# What a *Kaistella* T9SS Type A Sorting Domain-Containing Protein Asks of a Minibinder

The target is a T9SS type A sorting domain-containing protein from *Kaistella*.

Target sequence: MALDNIKVYENVLATQNATKSTLKFYPNPVKDILTISDVKEISSYTIFDISGKKVLSNSAKTSKLELNVSQLKPGMYVVKANSDGVLKTFKFIKK

Starting minibinder: MSSEDDEDLSPEEFRRLFQIVLDMEDEPIDENDEEWLRYILKRYPKYPRLVRLVRRLLAKFKK

Predicted complex (target, then binder):
Amino acid sequence: MALDNIKVYENVLATQNATKSTLKFYPNPVKDILTISDVKEISSYTIFDISGKKVLSNSAKTSKLELNVSQLKPGMYVVKANSDGVLKTFKFIKK
Amino acid sequence: MSSEDDEDLSPEEFRRLFQIVLDMEDEPIDENDEEWLRYILKRYPKYPRLVRLVRRLLAKFKK
Repeated sequence: MALDNIKVYENVLATQNATKSTLKFYPNPVKDILTISDVKEISSYTIFDISGKKVLSNSAKTSKLELNVSQLKPGMYVVKANSDGVLKTFKFIKK
Repeated sequence: MSSEDDEDLSPEEFRRLFQIVLDMEDEPIDENDEEWLRYILKRYPKYPRLVRLVRRLLAKFKK
């Protein structure tokens, strides 16, 4: 469910640094097939171009996705992938 | 390519791209992010505020 942990702000001392997630993607730049992997199962993903338009979106049930991006125009893209209940974002270049 | 070399950013594209880069200031930057940022410098050099922001982030990554 939602993040029930708004924890009252308990002390953020230790927080910090949202490090990059365990999600990996390659190759970058990519021509045809973008591989996305994570230690946990990926349940969905959406790819946006820089105007904010969704150019690819689907559900998934795998820790390793191979996406055919060969029909995307060369340029910059943002991906939002849901993995382990957490939305993870990364950016890639299509060549 | 024939479209035209400027392929300029529409106002909406500029706003979104600028915001994405601003949000990156609060994140760790890795080599993929560096490459993505460098692509902006190469592709959109005519946008001084965006270029300045991107260069600021790249300087932090270098150190």

Structures and binding outcomes alike are computed here, read from how a structure prediction model rates the interface, and none of them is measured.

## E13D with E27F

Assume E13D and E27F are introduced together into the starting binder, which is the best design so far. Is binding to the target predicted to drop?

Yes, it is predicted to drop sharply, so the starting binder stays in place. In that binder, Glu13 on helix 1 lies against the target's Ile50 and Ser51, while Glu27, in a loop, only grazes the target's Lys20 and Lys91. With both mutations, the model no longer settles on a trustworthy placement, so there are no new contacts to read. One plausible factor is charge: Phe27 gives up a negative charge close to two target lysines. Asp13 is also shorter than Glu13, and the pair can't be separated.

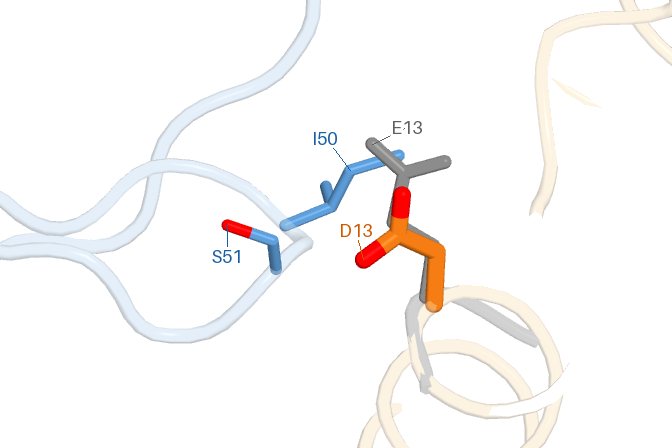
Close-up of E13D, with the variant laid onto the earlier design's pose and the target's Ile50 and Ser51 drawn; the old side chain is gray, the new one orange and the target's residues blue. Here and below, any dashes link polar atoms that lie close in one sampled model; only those that persist from model to model count as bonds in the text.

## E13D with L17H

Assuming a candidate carrying E13D and L17H is built from the starting binder, would it beat the best design so far at binding the target?

Probably not; it is predicted to fall far short, and the starting binder is kept. Glu13 touches the target's Ile50 and Ser51, and Leu17, one turn further along helix 1, rests on the target's Met76. Once again the predicted placement can't be trusted. His17 is more polar than leucine, which may suit a greasy neighbor like Met76 less well. E13D has now appeared in two failing pairs, but never alone, so its own share stays open.

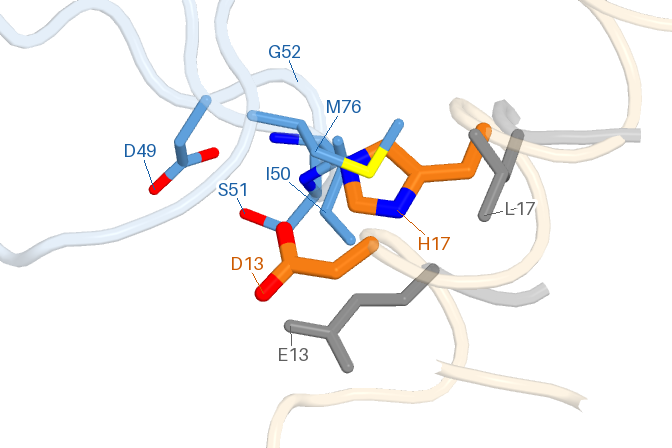
Close-up of E13D and L17H, with the variant laid onto the earlier design's pose and the target's Asp49, Ile50, Ser51, Gly52 and Met76 drawn.

## L9M with E12A

Good or bad for binding: L9M and E12A, made together in the starting binder?

Neither good nor bad, by prediction; the starting binder remains the best design so far. Leu9 in the loop before helix 1 merely brushes the target's Ile50, whereas Met9 settles against it. Glu12 has only a fleeting contact with the target's Ser51, and Ala12 has none worth counting. Elsewhere, the binder's Arg16 picks up Ile50 while its Glu35 lets go of the target's Ile93. These small gains and losses may simply offset one another.

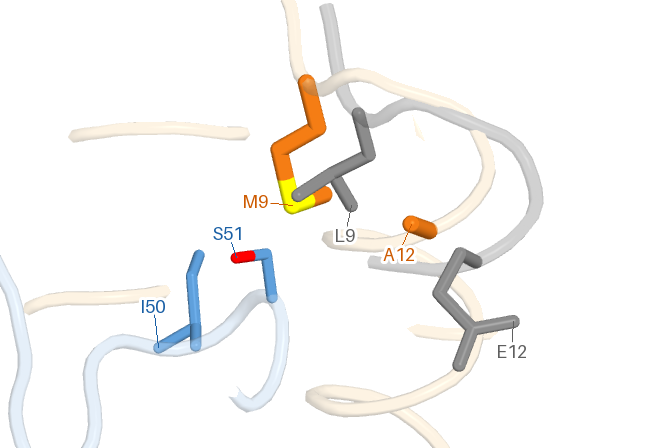
Close-up of L9M and E12A, with the target's Ile50 and Ser51 drawn.

## E12R with D23E

Do E12R and D23E together strengthen how the starting binder holds onto the target?

Yes, binding is predicted to strengthen, and both mutations are carried forward in a new best design so far. Glu12 hardly meets the target's Ser51, but the side chain of Arg12 forms a hydrogen bond to that residue's backbone. Residue 23, also on helix 1, has no steady contact with the target as either Asp or Glu. The contacts therefore point toward Arg12, whose long, polar side chain plausibly suits an exposed backbone, though the pair was only tried together.

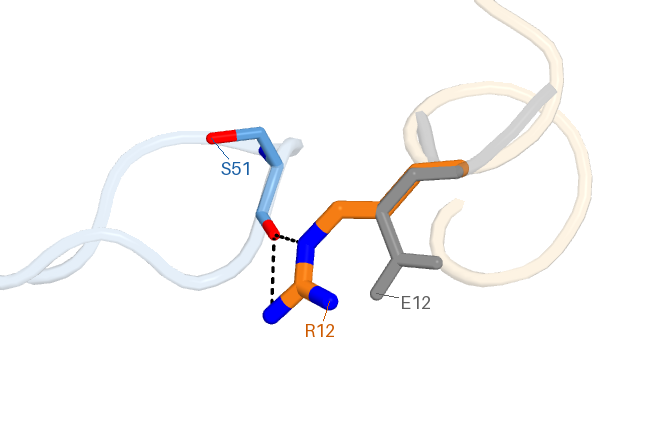
Close-up of E12R, with the target's Ser51 drawn.

## E4P with P28D

For a candidate adding E4P and P28D to the best design so far, indicate the direction of any change in binding to the target.

No directional change is predicted, so neither mutation is kept. Residue 4 sits in a loop away from the target and touches nothing there, before or after. Pro28, in the loop between helices 1 and 2, just grazes the target's Lys20, and Asp28 loses even that. With so little contact at stake, a flat result is unsurprising.

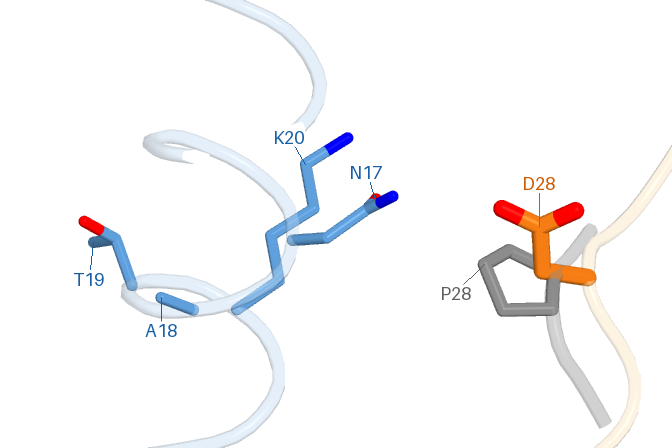
Close-up of P28D, with the target's Asn17, Ala18, Thr19 and Lys20 drawn.

## R12Y with M24W

Had R12Y and M24W been built into the best design so far, would the binder hold onto the target more firmly?

No, far less firmly, according to the prediction, and Arg12 and Met24 stay. Tyr12 still leans on the target's Ser51 but no longer makes the hydrogen bond that Arg12 makes to its backbone. On the same helix, Trp24 covers the target's Lys91 much as Met24 does. The binder's Glu13 loses Ile50, while its Leu17 and Tyr44 both reach Met76. The missing hydrogen bond may contribute, but these contacts don't account for so large a fall.

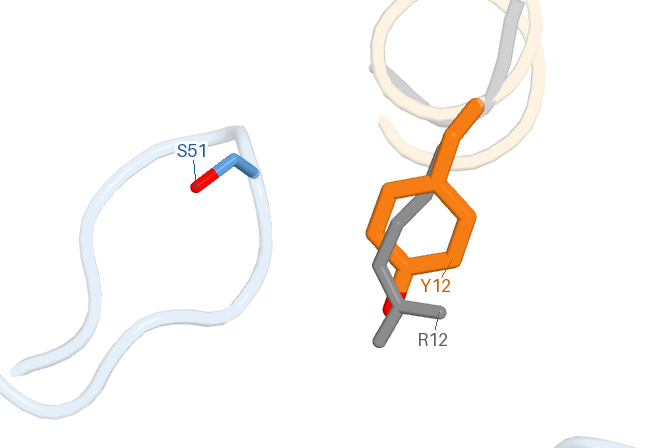
Close-up of R12Y, with the old binder laid onto the new pose and the target's Ser51 drawn.

## R16S with N32M

Assume R16S and N32M are introduced into the best design so far. Is binding to the target predicted to drop?

Yes, it is predicted to drop, and neither mutation is kept. Arg16 on helix 1 spreads over the target's Ile50, Ser51 and Gly52; the small Ser16 keeps only Ser51, plus a side-chain hydrogen bond to the backbone of Ile50. On helix 2, Asn32 both touches the target's Phe25 and hydrogen-bonds to Asn28. Met32 touches both residues but can't replace that bond, since its side chain is nonpolar. Lost coverage and lost polarity are both plausible reasons, and the pair doesn't say which matters more. The binder's Arg12 also loses its hydrogen bond to Ser51.

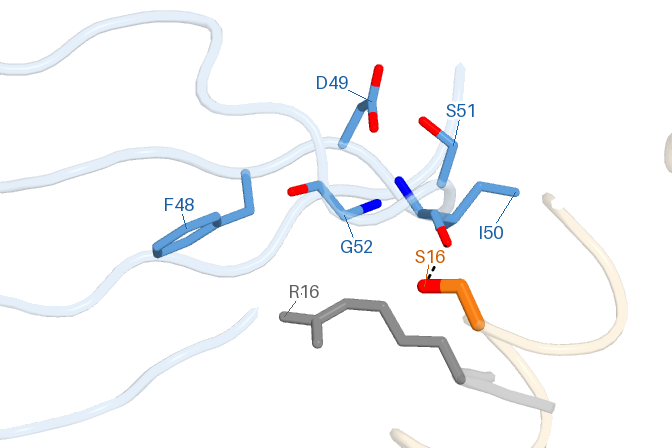
Close-up of R16S, with the target's Phe48, Asp49, Ile50, Ser51 and Gly52 drawn.

## P28D with I40A

Assuming a candidate with P28D and I40A is built from the best design so far, would it bind the target better?

Most likely, yes: binding is predicted to improve, and both mutations are carried forward. Asp28 gives up a glancing contact with the target's Lys20. On helix 2, Ala40 still rests on the target's Met76, as Ile40 does, despite being smaller. Nearby, the side chain of the binder's Trp36 gains a hydrogen bond to the backbone of the target's Tyr77. Perhaps the smaller Ala40 makes room for that. P28D was level when paired with E4P, which hints at I40A but doesn't isolate it.

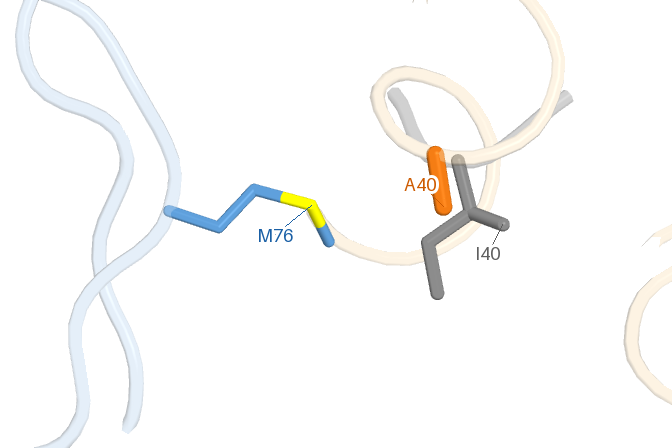
Close-up of I40A, with the target's Met76 drawn.

## R16N with Q19R

Good or bad for binding: R16N and Q19R, added to the best design so far?

Good, by prediction, and both are carried forward into a new best design so far. Arg16 hydrogen-bonds to the backbone of the target's Ser51 and covers Ser51 and Gly52. Asn16 instead hydrogen-bonds through its side chain to the backbone of Ile50 and rests on Ile50 and Ser51. Residue 19 has no steady contact with the target either way. A compact polar side chain may suit this loop, yet Ser16 made the same kind of bond in a candidate that fell short alongside N32M. That bond alone is therefore not a full explanation.

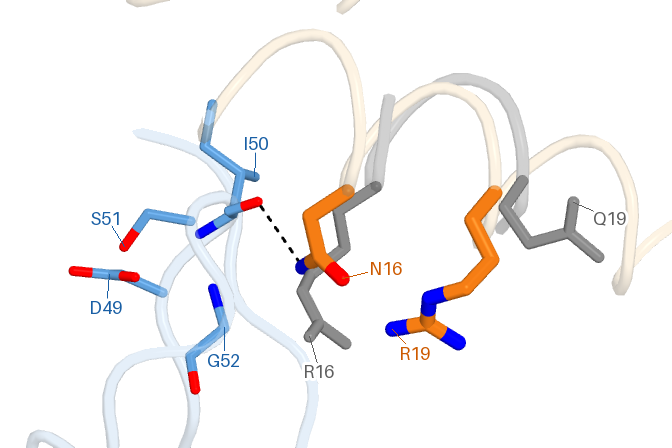
Close-up of R16N and Q19R, with the target's Asp49, Ile50, Ser51 and Gly52 drawn.

## E13L with Y39W

Do E13L and Y39W strengthen how the best design so far holds onto the target?

No, binding is predicted to get much weaker, and Glu13 and Tyr39 stay. Strikingly, both new side chains keep the old contacts: Leu13 on the target's Ile50 and Ser51, Trp39 on its Gly75, Met76 and Ile93. The one listed loss is the binder's Arg12 coming away from Ser51. Leu13 lacks glutamate's charge and Trp39 is bulkier than tyrosine, and either could matter, but the contacts don't explain the size of the drop.

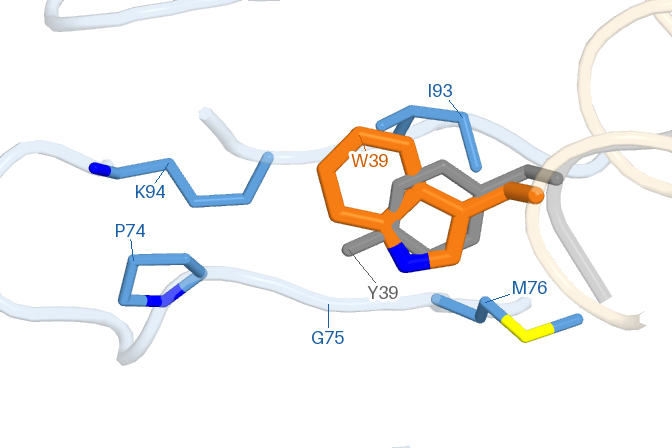
Close-up of Y39W, with the target's Pro74, Gly75, Met76, Ile93 and Lys94 drawn.

## N32H with K42R

For a candidate adding N32H and K42R to the best design so far, which way is binding to the target predicted to move?

Neither way; it is predicted to stay about level, and the best design so far is unchanged. His32 does what Asn32 does, touching the target's Phe25 and hydrogen-bonding to Asn28. Both side chains are polar, which probably lets one stand in for the other. Residue 42, further along helix 2, has no steady target contact as Lys or Arg.

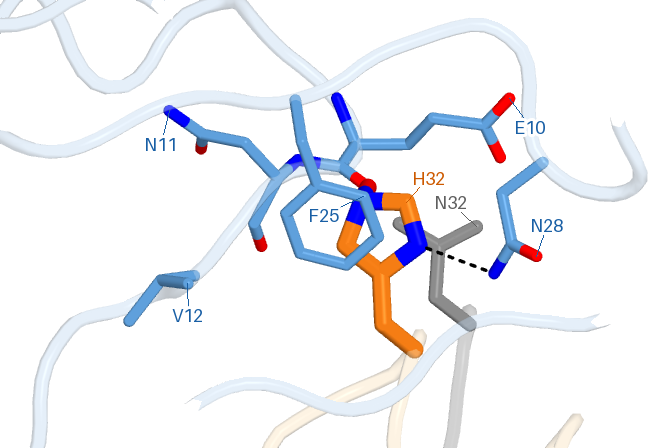
Close-up of N32H, with the target's Glu10, Asn11, Val12, Phe25 and Asn28 drawn.

## N32H with E35L

Had N32H and E35L been built into the best design so far, would the binder hold onto the target more firmly?

No, about as firmly as before, by prediction, so Asn32 and Glu35 remain. His32 again preserves the contacts with the target's Phe25 and Asn28. On the same helix, Glu35 touches only the target's Ile93, while Leu35 also reaches Asn28 and Pro29, and the binder's Tyr44 gains Met76. Extra contacts bring no predicted benefit here; leucine's loss of charge may offset them.

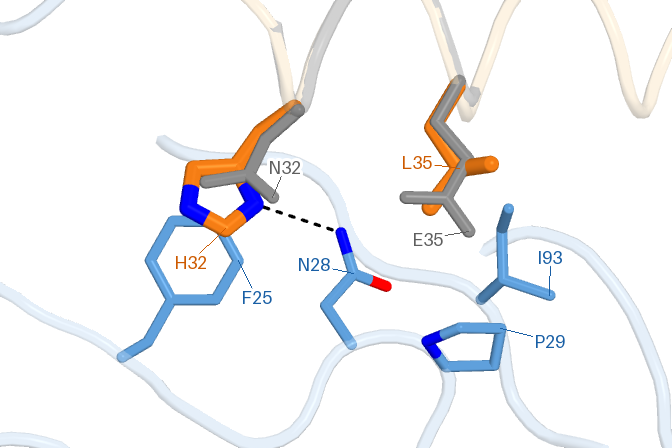
Close-up of E35L and N32H, with the old binder laid onto the new pose and the target's Phe25, Asn28, Pro29 and Ile93 drawn.

## N32H with K60R

Assume N32H and K60R are introduced into the best design so far. Is binding to the target predicted to drop?

Yes, it is predicted to drop sharply, and neither mutation is kept. The model gives no dependable placement, so His32's contacts can't be read. N32H was level in both earlier pairings, so it is unlikely to be the whole cause. Yet Lys60, on helix 3, has no steady contact with the target, and arginine carries the same positive charge. The contacts leave this result unexplained.

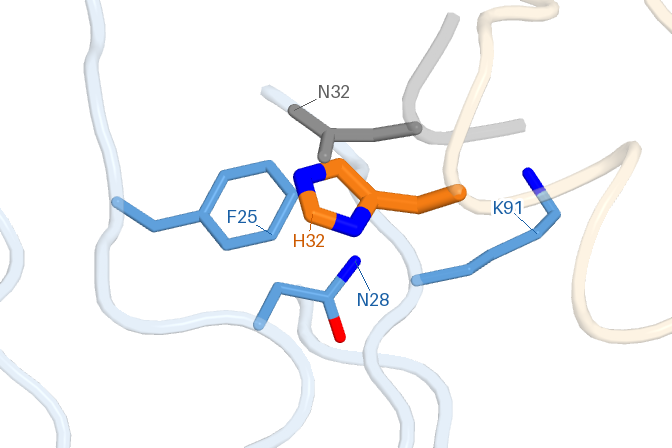
Close-up of N32H, with the variant laid onto the earlier design's pose and the target's Phe25, Asn28 and Lys91 drawn.

## R12Y with D30E

Assuming a candidate with R12Y and D30E is built, would it beat the best design so far at binding the target?

Probably not; it is predicted to fall short, and Arg12 and Asp30 stay. In the current design Arg12 rests on the target's Ser51 without the earlier hydrogen bond, and Tyr12 rests there too. Glu30, in the loop before helix 2, brushes the target's Lys20, which Asp30 doesn't. Meanwhile the binder's Ile20 loses Lys91 and its Glu35 loses Ile93. Those losses fit a weaker hold, and tyrosine's lack of positive charge may play a part.

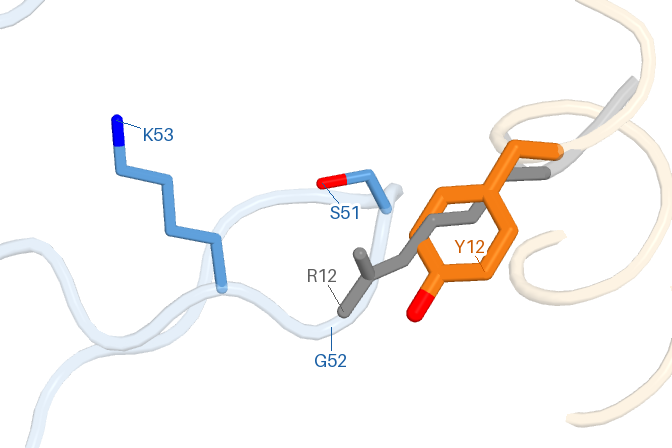
Close-up of R12Y, with the target's Ser51, Gly52 and Lys53 drawn.

## D6S with N32H

Good or bad for binding: D6S and N32H, added to the best design so far?

Neither good nor bad, by prediction, and the best design so far stands. Residue 6 lies in the loop ahead of helix 1 and has no steady target contact as Asp or Ser. His32 keeps the hydrogen bond to the target's Asn28 and touches both Phe25 and Asn28. The binder's Asp33 also gains a salt bridge with the target's Lys20, though no predicted improvement follows. Asn and His again look interchangeable at position 32.

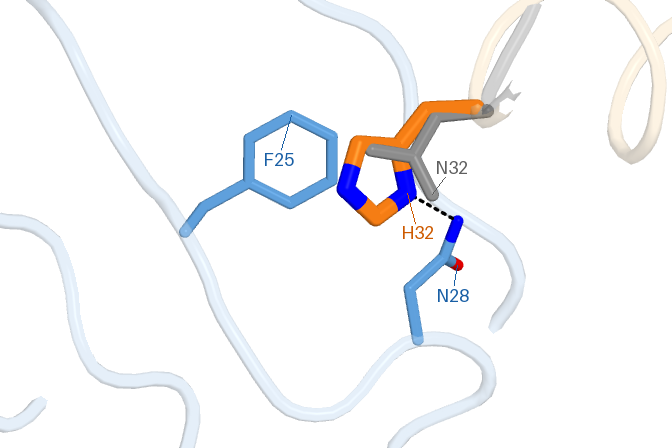
Close-up of N32H, with the target's Phe25 and Asn28 drawn.

## S2P with S3P

Do S2P and S3P strengthen how the best design so far holds onto the target?

No, binding is predicted to stay roughly where it was, and neither mutation is kept. Both residues sit in the loose start of the chain and touch nothing on the target, as serine or as proline. A change so far from the interface plausibly has little to act on.

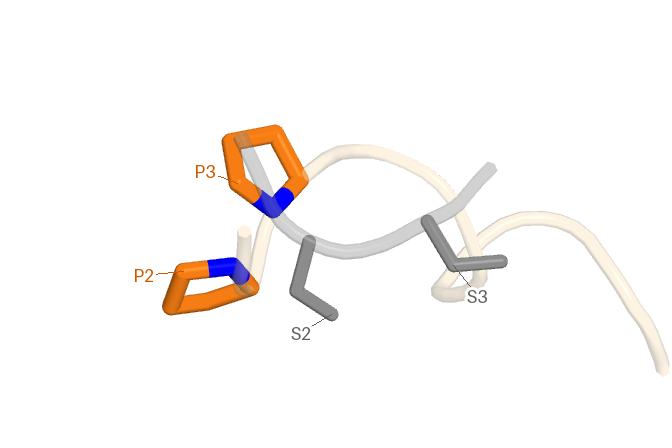
Close-up of S2P and S3P, with the old binder laid onto the new pose and no target residue close enough to be drawn.

## The design that stands at the end

The overall best is the candidate that added R16N and Q19R to the earlier gains. It carries E12R, R16N, Q19R, D23E, P28D and I40A, and is predicted to bind far better than the starting binder.

Final binder: MSSEDDEDLSPREFRNLFRIVLEMEDEDIDENDEEWLRYALKRYPKYPRLVRLVRRLLAKFKK

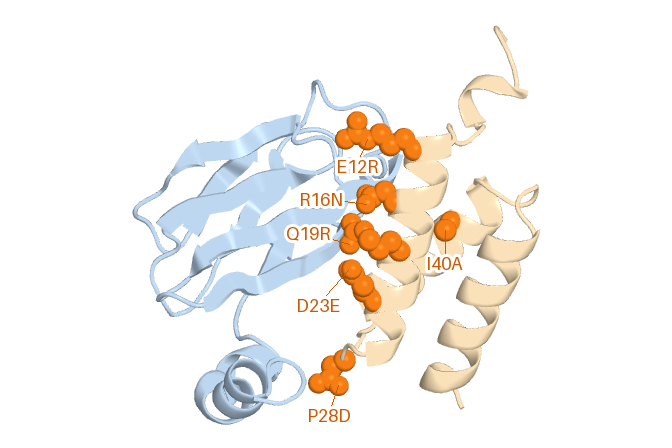
The whole final complex, with the target pale blue, the binder pale orange and the side chains that differ from the start shown as orange spheres.

## What this target wants from a binder

The predictions favor two helices working on two patches. Helix 1 meets the target's loop around Ile50 and Ser51. There they favor Arg at 12, Glu at 13 and Asn at 16: polar side chains beside a loop whose backbone can take part in hydrogen bonds. Tyr12 appears in two weaker candidates, and Asp13 and Leu13 only in much weaker ones, always with a partner mutation, so the warning is firm only for the combinations.

Helix 2 covers the strands around Met76, Lys91, Phe92 and Ile93. Trp36, never varied, combines broad aromatic contact with hydrogen bonds to the backbones of Tyr77 and Phe92. Tyr39 is best left alone, on the evidence of one failed pair, and a small Ala40 beside Met76 looks favorable. Position 32 wants a polar side chain that can hydrogen-bond to Asn28: Asn or His serves, while Met32 appears in a weaker pair.

Between these patches, Leu17, Ile20 and Met24 supply nonpolar contact, and His17 and Trp24 each appear in failing pairs. The target's lysines favor negative charge nearby, as in the final design's salt bridge from Glu27 to Lys91.

Two cautions remain. More contact isn't automatically better, as Leu35 shows. And residues far from the target are often tolerant, as at positions 2, 3, 4, 6 and 42, but the pair containing K60R shows that this can't be assumed.